The site on this target, a ComEA family DNA-binding protein from Providencia, poses a mixed chemical problem. Acidic and basic side chains lie around a small nonpolar patch and a glycine-containing loop whose backbone is open to hydrogen bonding. A binder has to accommodate all of these within a compact surface.

Target sequence: MAKKIEPEKATAAVIQEKQVSNNSPSTSHGQSDKVNINLAGEEELAEKLTGIGRQKAKAIVEYRQKYGAFNSIENILEVQGIGPAFLEKNKDKLTL

Starting design, a 65-residue minibinder: MDEEEEEERRRRIIRRILIILKRLVYRLRRYIEKRGGGMDEAVEILIEIIDFLDDELFYFDYLDN

In silico complex, binder last:
């Protein structure tokens, strides 16, 4: 008796706040226009920073997922595709 | 060791060297700015060269497959 086993017994706790962000007016610490290089996603990085497109923004996110959070703004230079000209132009926009 | 492994090792070495260069040039620019400038054109040329090489490696890795 081949039995199909479907223990889909999931408590479908799908209550989601998948859009929780809307209630955070983004009280970023001290500067509302700064971009947190450890928290910002690809779209925020590409939109708010000068001189990078989606591919390089993705590289930043992938780097920190693979190697861990950046410990200083200068460490973003370890990301391939991110060079000193970018950091010079954007350093006042970046935070940890 | 085949050709692909040796090529990957060379790219890893080049990438490490490039990271060191990116950091040194950035710090050199800040050092020159604190002293009132004077070598800005030379530093700009170095930055452009390093950015160019970094972009080439980025796209080569991105498109290599």
């Amino acid at each position: 008796m081949a039995k199909k086993i479907e223990p889909e017994k999931a408590t479908a706790a799908v209550i989601q706040e998948k859009q929780v962000s809307n209630n955070s007016p983004s009280t970023s610490h001290g500067q509302s226009d700064k971009v947190n290089i450890n928290l910002a996603g690809e779209e925020e990085l590409a939109e708010k920073l000068t001189g990078i497109g989606r591919q390089k923004a993705k590289a930043i996110v992938e780097y920190r997922q693979k190697y861990g959070a950046f410990n200083s703004i200068e460490n973003i230079l370890e990301v391939q595709g991110i060079g000193p000209a970018f950091l010079e132009k954007n350093k006042d926009k970046l935070t940890l | 060791m085949d050709e692909e492994e040796e090529e990957e090792r060379r790219r890893r070495i080049i990438r490490r060297i490039l990271i060191i260069l990116k950091r040194l040039v950035y710090r050199l620019r800040r050092y020159i700015e604190k002293r009132g400038g004077g070598m800005d054109e030379a530093v700009e040329i170095l930055i452009e060269i390093i950015d160019f090489l970094d972009d080439e490696l980025f796209y080569f890795d991105y498109l290599d497959n």

The binder's first helix faces target Glu74, Leu77, Glu78 and Glu88. Its second runs past target Pro84 and Ala85, along the loop from Val79 to Gly83, and on to Gln55 and Lys56. All structures and binding effects here are computational predictions, with no experimental measurement behind them. Every swap is made in the binder, starting from the best design so far, called the incumbent.

## Variant 1: Ile47His and Asp55Leu

Binder Ile47 rests against target Pro84 and Ala85, and Asp55 forms a salt bridge with target Lys56. Swapping them for histidine and leucine is predicted to weaken binding. The variant cannot be placed reliably on the target, so its contacts are unknown. A polar ring on a nonpolar patch and the loss of a charge pair are both plausible costs.

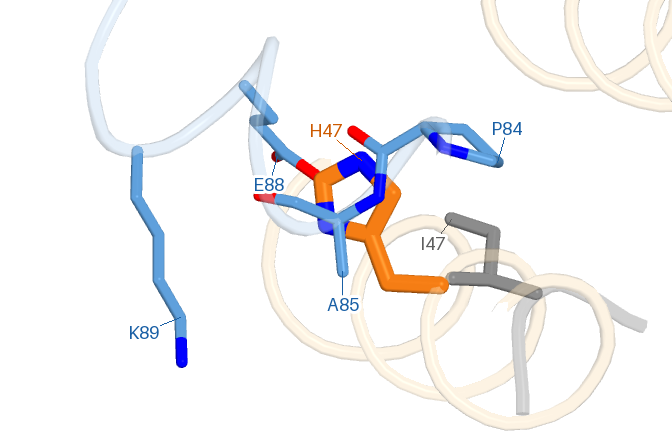
Ile47His near target Pro84, Ala85 and Glu88, with the variant laid onto the earlier design's pose; the old side chain is gray, the new one orange and the target's residues blue. Here and below, any dashes link polar atoms that lie close in one sampled model; the text goes by what most predictions agree on, which may be fewer bonds.

## Variant 2: Glu33Asp and Tyr62Leu

Binder Glu33 sits near the like charge of target Glu88, while Tyr62 lies against target Gln55. Compared with the incumbent, Glu33Asp with Tyr62Leu produces tighter predicted binding, and both are carried forward. The shorter Asp33 makes no persistent target contact, and Leu62 still meets Gln55. Reduced repulsion may explain the gain, though the two swaps cannot be separated.

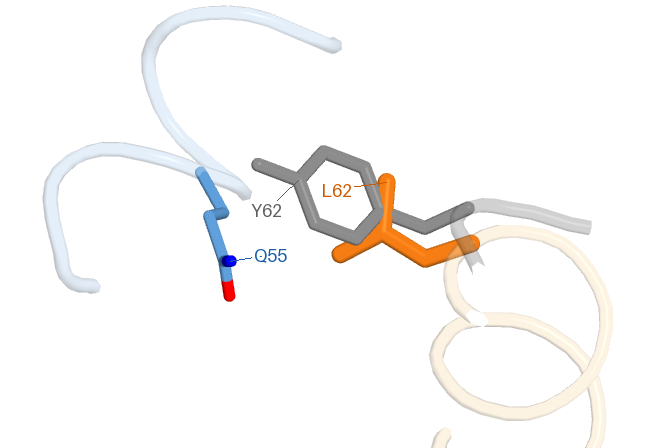
Tyr62Leu beside target Gln55.

## Variant 3: Asp61Thr

Binder Asp61 hydrogen-bonds to target Gln80. The computed verdict on Asp61Thr is that binding holds about steady, so the incumbent stays. Threonine only grazes Gln80. The hydrogen bond apparently contributes little, perhaps because water can satisfy the same polar groups.

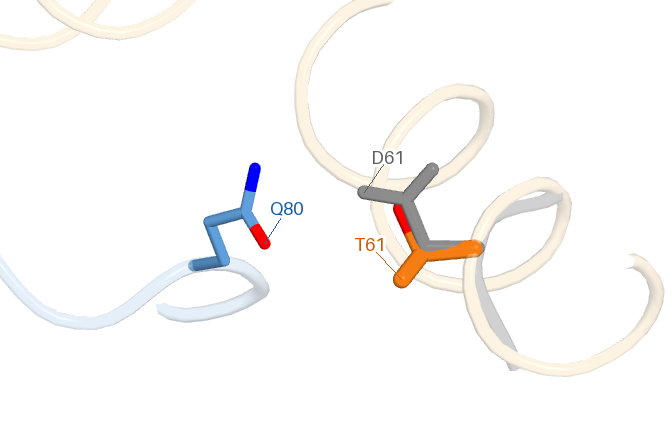
Asp61Thr beside target Gln80.

## Variant 4: Arg15Asn

Binder Arg15 also hydrogen-bonds to target Gln80. The Arg15Asn variant is predicted to perform better than the incumbent and replaces it. Asparagine hardly reaches Gln80, so no new contact explains the gain. One possibility is that holding a long, flexible arginine in place costs more than its hydrogen bond returns.

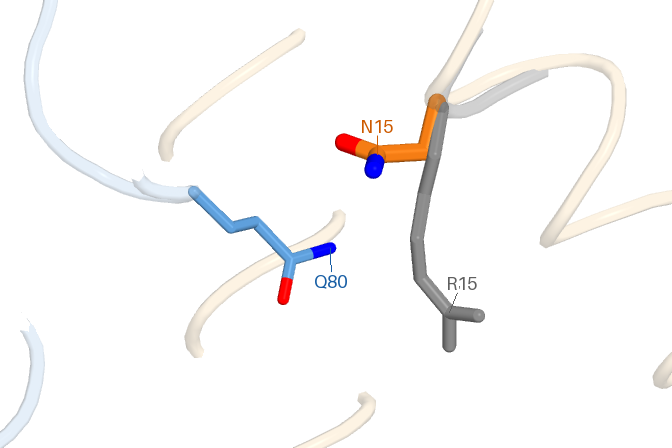
Arg15Asn beside target Gln80.

## Variant 5: Arg27Gln and Asp54Ala

Binder Arg27 lies against target Glu74 and forms a salt bridge with it. Asp54 touches target Gly81 and hydrogen-bonds to the backbone of Gly81 and Ile82. Predicted affinity after Arg27Gln and Asp54Ala stands far below that of the incumbent, and no trustworthy binding arrangement emerges. Glutamine lacks the charge and alanine lacks the hydrogen-bond acceptors, so the pair probably removes an anchor from each helix.

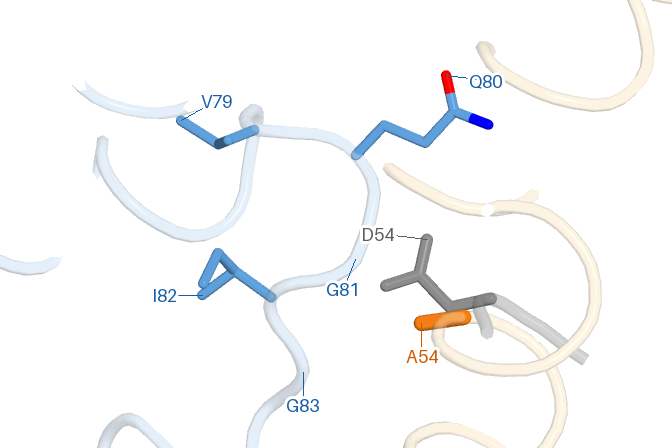
Asp54Ala at the target loop from Val79 to Gly83.

## Variant 6: Arg29Asn and Arg30Lys

Binder Arg29 touches and forms a salt bridge with target Glu88, and Arg30 now pairs with target Glu74. Under Arg29Asn and Arg30Lys, modelled binding is essentially unaffected, and neither is kept. Asn29 just brushes Glu88, and Lys30 finds no lasting partner. Binder Tyr26 also loses touch with target Glu88, and binder Ile50 with target Pro84. The two salt bridges appear dispensable.

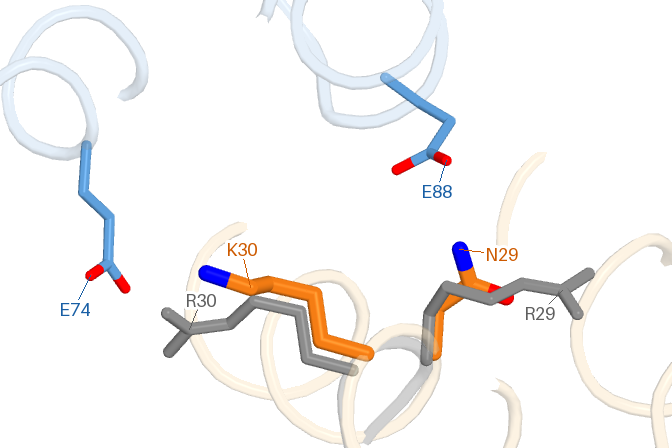
Arg29Asn and Arg30Lys with target Glu74 and Glu88.

## Variant 7: Lys22Phe and Asp54Met

Binder Lys22 lies against target Leu77 and Pro84 and hydrogen-bonds to the backbone of Leu77, Val79 and Ile82. Asp54 binds the same loop at Gly81 and Ile82. Lys22Phe with Asp54Met is predicted to weaken binding greatly, leaving the complex without a dependable geometry. Lysine can donate hydrogen bonds to backbone carbonyls, and aspartate can accept them from backbone amides. These nonpolar replacements would likely leave the loop unsatisfied, though each one's share is unknown.

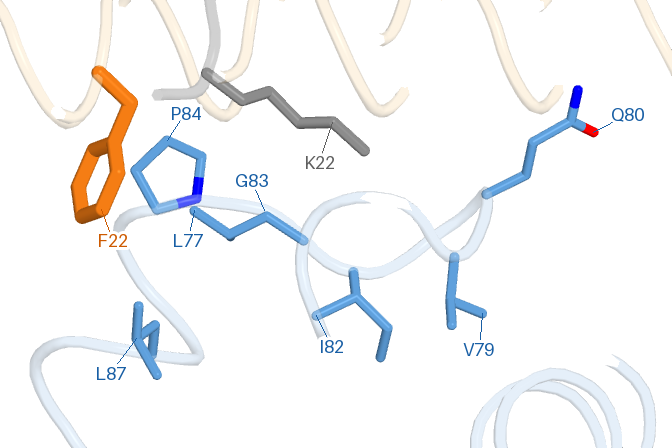
Lys22Phe among target Leu77, Val79, Ile82 and Pro84.

## Variant 8: Tyr26Trp

Binder Tyr26 nestles among target Glu74, Leu77, Leu87 and Glu88. Relative to the incumbent, Tyr26Trp produces tighter computed binding and is carried forward. Tryptophan keeps all of those neighbors and also reaches target Lys91, while binder Ile50 and Asp51 lose contact with target Pro84. The larger ring probably covers the leucines and the hydrocarbon portions of the surrounding charged residues more fully.

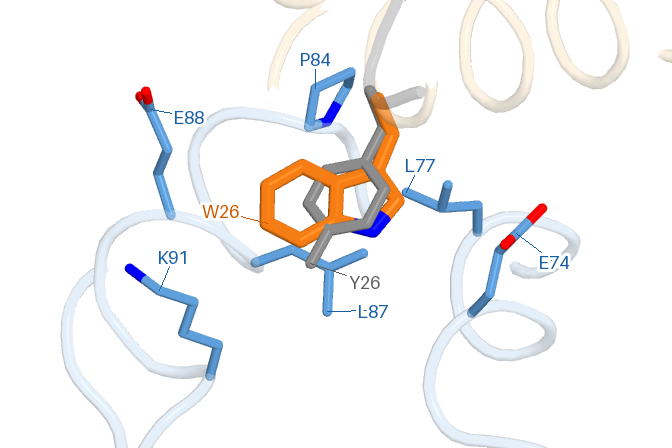
Tyr26Trp among target Glu74, Leu77, Pro84, Leu87, Glu88 and Lys91.

## Variant 9: Arg27Lys and Phe58Trp

Binder Arg27 pairs with target Glu74, and Phe58 lies across target Gln55, Lys56, Gln80 and Gly81. For Arg27Lys with Phe58Trp, the computed verdict is worsened binding. Trp58 meets the same residues as phenylalanine, but Lys27 fails to hold Glu74. Binder Arg23 loses its bridge to Glu74 too, and binder Tyr59 leaves target Lys56. Positive charge alone may be insufficient at position 27, although the bulkier ring could also be responsible.

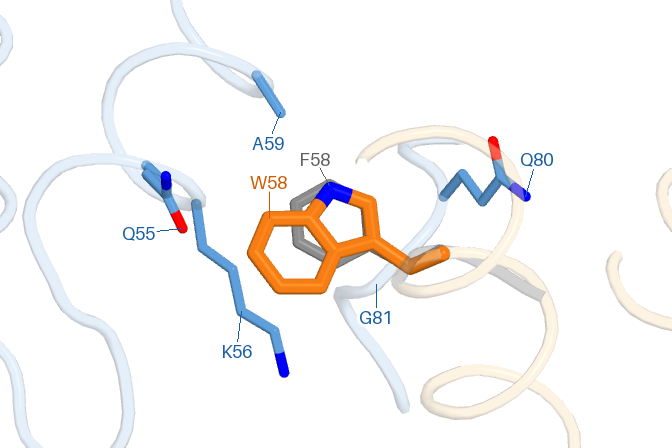
Phe58Trp against target Gln55, Lys56, Ala59, Gln80 and Gly81.

## Variant 10: Asp51Gly and Leu62Glu

Binder Asp51 touches target Gly83 and Ala85 and hydrogen-bonds to the Ala85 backbone, while Leu62 contacts target Gln55. The variant with Asp51Gly and Leu62Glu is expected to bind less well than the incumbent. Neither new residue keeps a regular contact. Binder Trp26 reaches target Pro84 and binder Phe58 reaches target Ala59, but these additions evidently do not compensate. Glycine may also loosen the binder's helix.

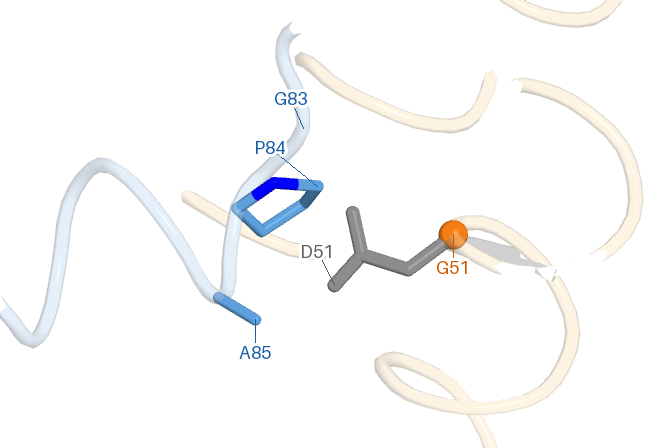
Asp51Gly near target Gly83, Pro84 and Ala85.

## Variant 11: Asn15His and Trp26Phe

Binder Asn15 skims target Gln80, and Trp26 spans target Glu74, Leu77, Leu87, Glu88 and Lys91. Modelled affinity after Asn15His and Trp26Phe falls far below the incumbent's. His15 lies against Gln80 and hydrogen-bonds to the backbone of target Glu78, while binder Arg23 no longer rests on Glu78. Phe26 loses Lys91. A cost from the smaller ring would agree with variant 8, but the histidine may contribute as well.

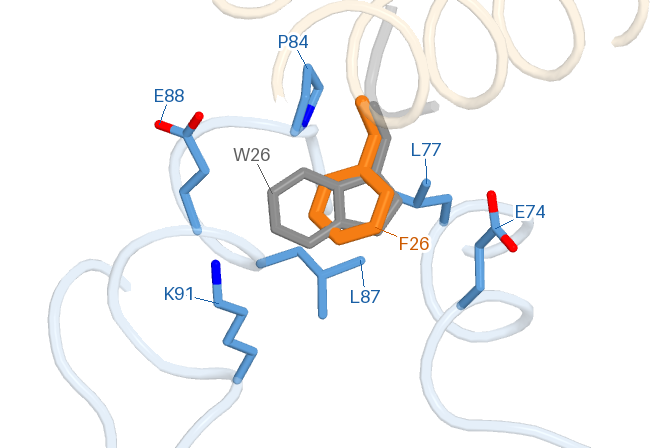
Trp26Phe among target Glu74, Leu77, Pro84, Leu87, Glu88 and Lys91.

## Variant 12: Arg29Met and Leu57Thr

Binder Arg29 forms a salt bridge with target Glu88, and Leu57 has only slight contact with target Gln80. Under Arg29Met and Leu57Thr, predicted binding is worse. Met29 settles against target Pro84 and Glu88, Thr57 hydrogen-bonds to Gln80, and binder Arg30 takes over the Glu88 bridge. Binder Ile47 meanwhile loses Pro84. Since variant 6 tolerates losing Arg29, a shift in packing or threonine's low helix propensity seems a likelier cause than the missing charge.

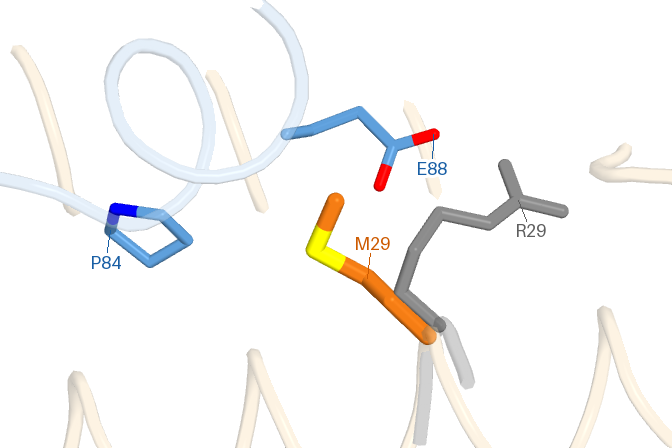
Arg29Met beside target Pro84 and Glu88.

## Variant 13: Arg29Tyr

Here binder Arg29, the partner of target Glu88, changes alone. Arg29Tyr is predicted to weaken binding severely, and the variant has no well-defined position on the target. Given that the small asparagine is tolerated, the likely problem is a rigid, bulky ring that crowds this part of the interface.

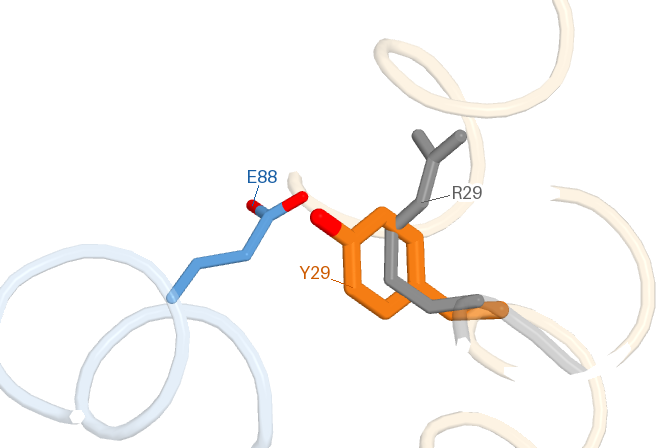
Arg29Tyr near target Glu88, with the variant laid onto the earlier design's pose.

## Variant 14: Arg10Ile and Asp64His

Neither Arg10 nor Asp64 of the binder has a consistent target contact. Compared with the incumbent, Arg10Ile with Asp64His gives tighter predicted binding, and both are carried forward. The new residues also stay clear of the target, although binder Trp26 gains contact with target Pro84. The effect is presumably indirect, and the contacts do not establish its cause.

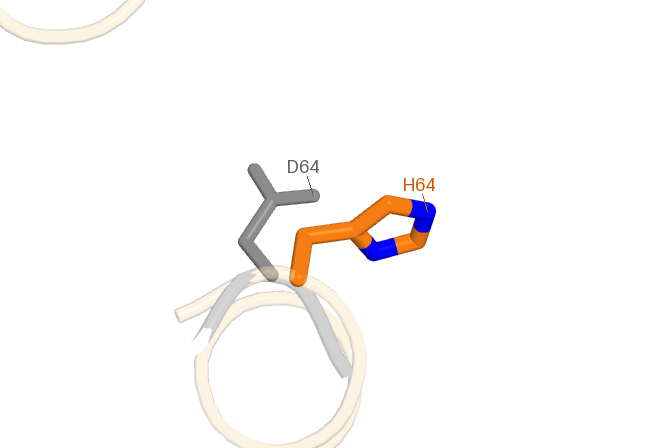
Asp64His, with no target residue close enough to be drawn.

## Variant 15: Ile47Leu and Asp54Ser

Binder Ile47 covers target Pro84 and Ala85, and Asp54 hydrogen-bonds to the backbone of target Gly81 and Ile82. The computed verdict on Ile47Leu with Asp54Ser is that binding worsens. Leu47 keeps both neighbors and adds target Glu88, whereas Ser54 retains only the bond to Gly81. A hydroxyl may be a poor substitute for a carboxylate here. Binder Asp33 also comes near the like charge of Glu88 as Glu44 moves away, so the cause is not isolated.

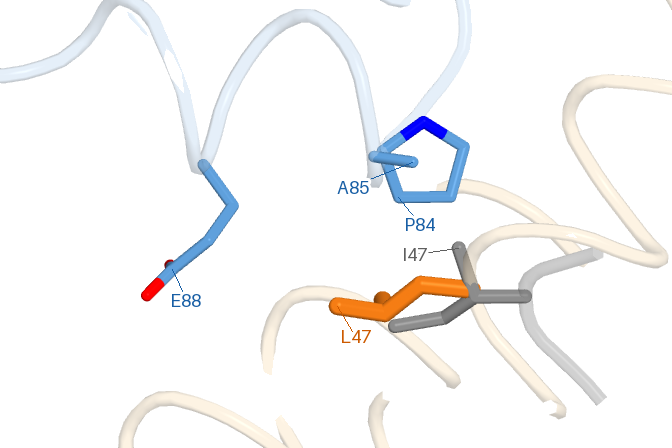
Ile47Leu beside target Pro84, Ala85 and Glu88.

## Variant 16: Arg30Lys and Asp61Thr

In the incumbent, binder Arg30 has no stable target partner, and Asp61 hydrogen-bonds to target Gln80. The variant with Arg30Lys and Asp61Thr is predicted to perform on par with the incumbent, which stays. Lys30 forms a salt bridge with target Glu74, Thr61 makes only glancing contact with Gln80, and binder Leu57 settles against that glutamine. As in variants 3 and 6, these polar contacts seem to carry little weight.

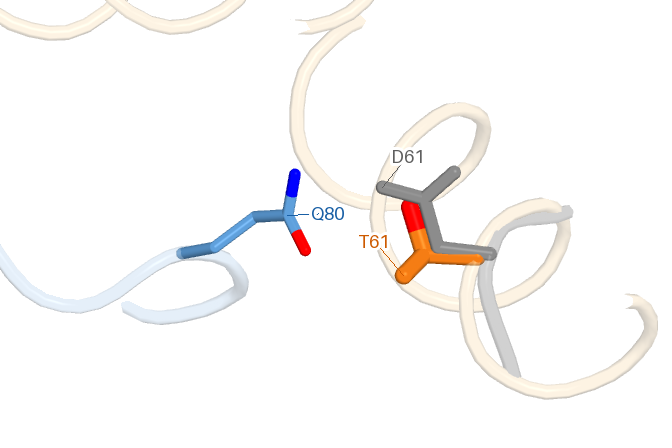
Asp61Thr beside target Gln80, with the old binder laid onto the new pose.

## Variant 17: Ile19Thr

Binder Ile19 leans on target Glu78. Expected affinity after Ile19Thr stands below that of the incumbent. Threonine still touches Glu78, and binder Asn15 gains a hydrogen bond to target Gln80, but binder Trp26 loses target Pro84. The smaller, more polar side chain probably covers the hydrocarbon stem of the glutamate less well.

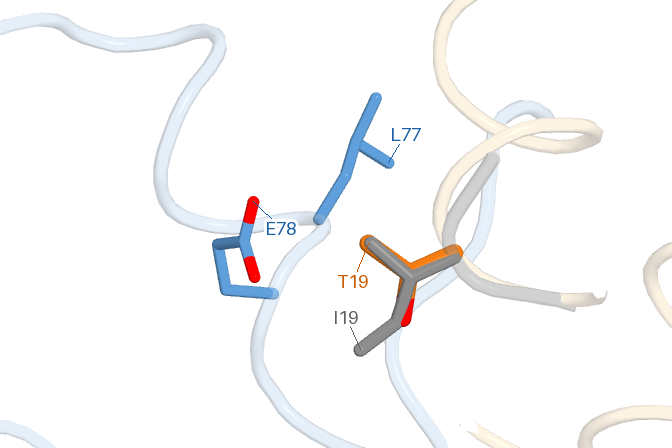
Ile19Thr near target Leu77 and Glu78.

## Variant 18: Asn15Gln and Asp61His

Binder Asn15 lightly touches target Gln80, and Asp61 hydrogen-bonds to it. Under Asn15Gln and Asp61His, modelled binding is worse. Both new side chains make only marginal contact with Gln80. Threonine at position 61 loses the same hydrogen bond without a penalty, so the contacts do not explain this result. Greater bulk at either position is a possible cause.

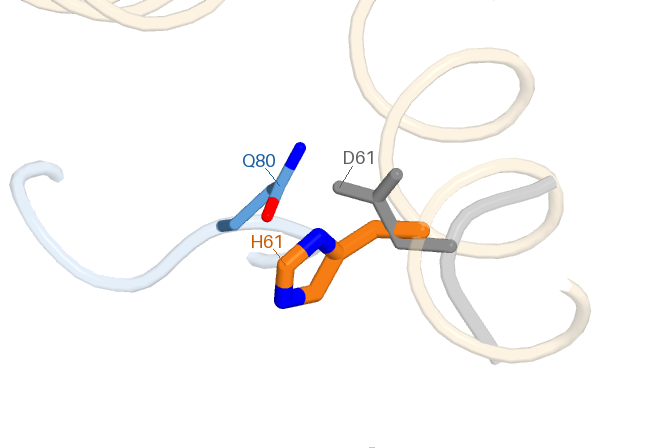
Asp61His beside target Gln80.

## Variant 19: Arg30Lys

Binder Arg30, which has no sustained target contact, now changes alone. Arg30Lys leaves predicted binding about unchanged and is not adopted. Lysine again forms a salt bridge with target Glu74. Binder Arg23 and Arg27 already pair with that glutamate, so a further partner may add little.

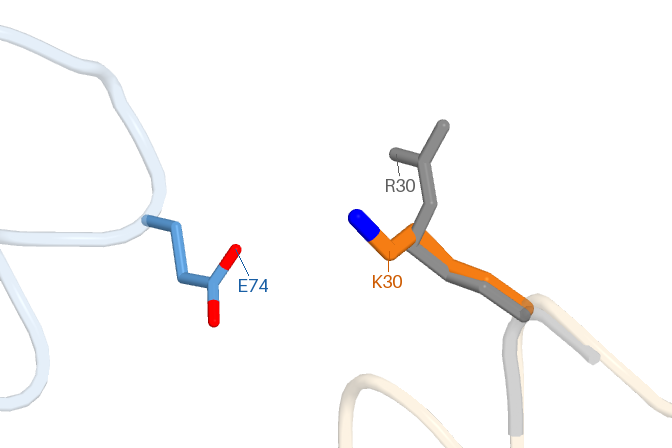
Arg30Lys beside target Glu74.

## The final design and the target's preferences

The best design overall is variant 14, which carries Arg10Ile, Arg15Asn, Tyr26Trp, Glu33Asp, Tyr62Leu and Asp64His. It is predicted to bind far better than the starting design, and its interface is modelled with confidence.

Final sequence: MDEEEEEERIRRIINRILIILKRLVWRLRRYIDKRGGGMDEAVEILIEIIDFLDDELFYFDLLHN

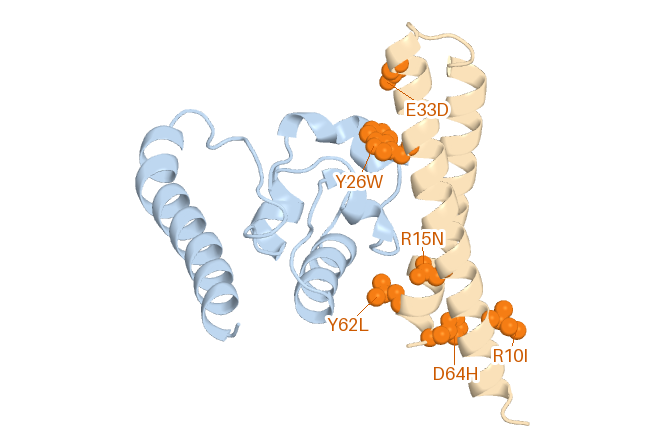
The whole final complex, with the target pale blue, the binder pale orange and the side chains that differ from the start as orange spheres.

On the binder's first helix, the predictions favor tryptophan at position 26, covering target Leu77, Pro84 and Leu87 and reaching Lys91. They also favor isoleucine over threonine at 19, against target Glu78, and arginines at 23 and 27 facing target Glu74.

At the target loop, they favor charged side chains that bond to backbone: binder Lys22 and Asp54, with Asp51 at neighboring target Ala85. Binder Ile47 supplies nonpolar cover for target Pro84 and Ala85, while Phe58, Asp55 and Leu62 engage the region around target Gln55 and Lys56. Support for these residues and for Arg27 comes from paired swaps, and Arg23 is never varied, so their individual roles remain inferred.

Side-chain hydrogen bonds to target Gln80 appear optional: the short asparagine is preferred at binder position 15, and threonine serves at 61. Position 30 accepts either arginine or lysine. The predictions argue against a bulky tyrosine at 29, against replacing the backbone-binding residues with nonpolar ones, and against assuming that an added contact means tighter binding.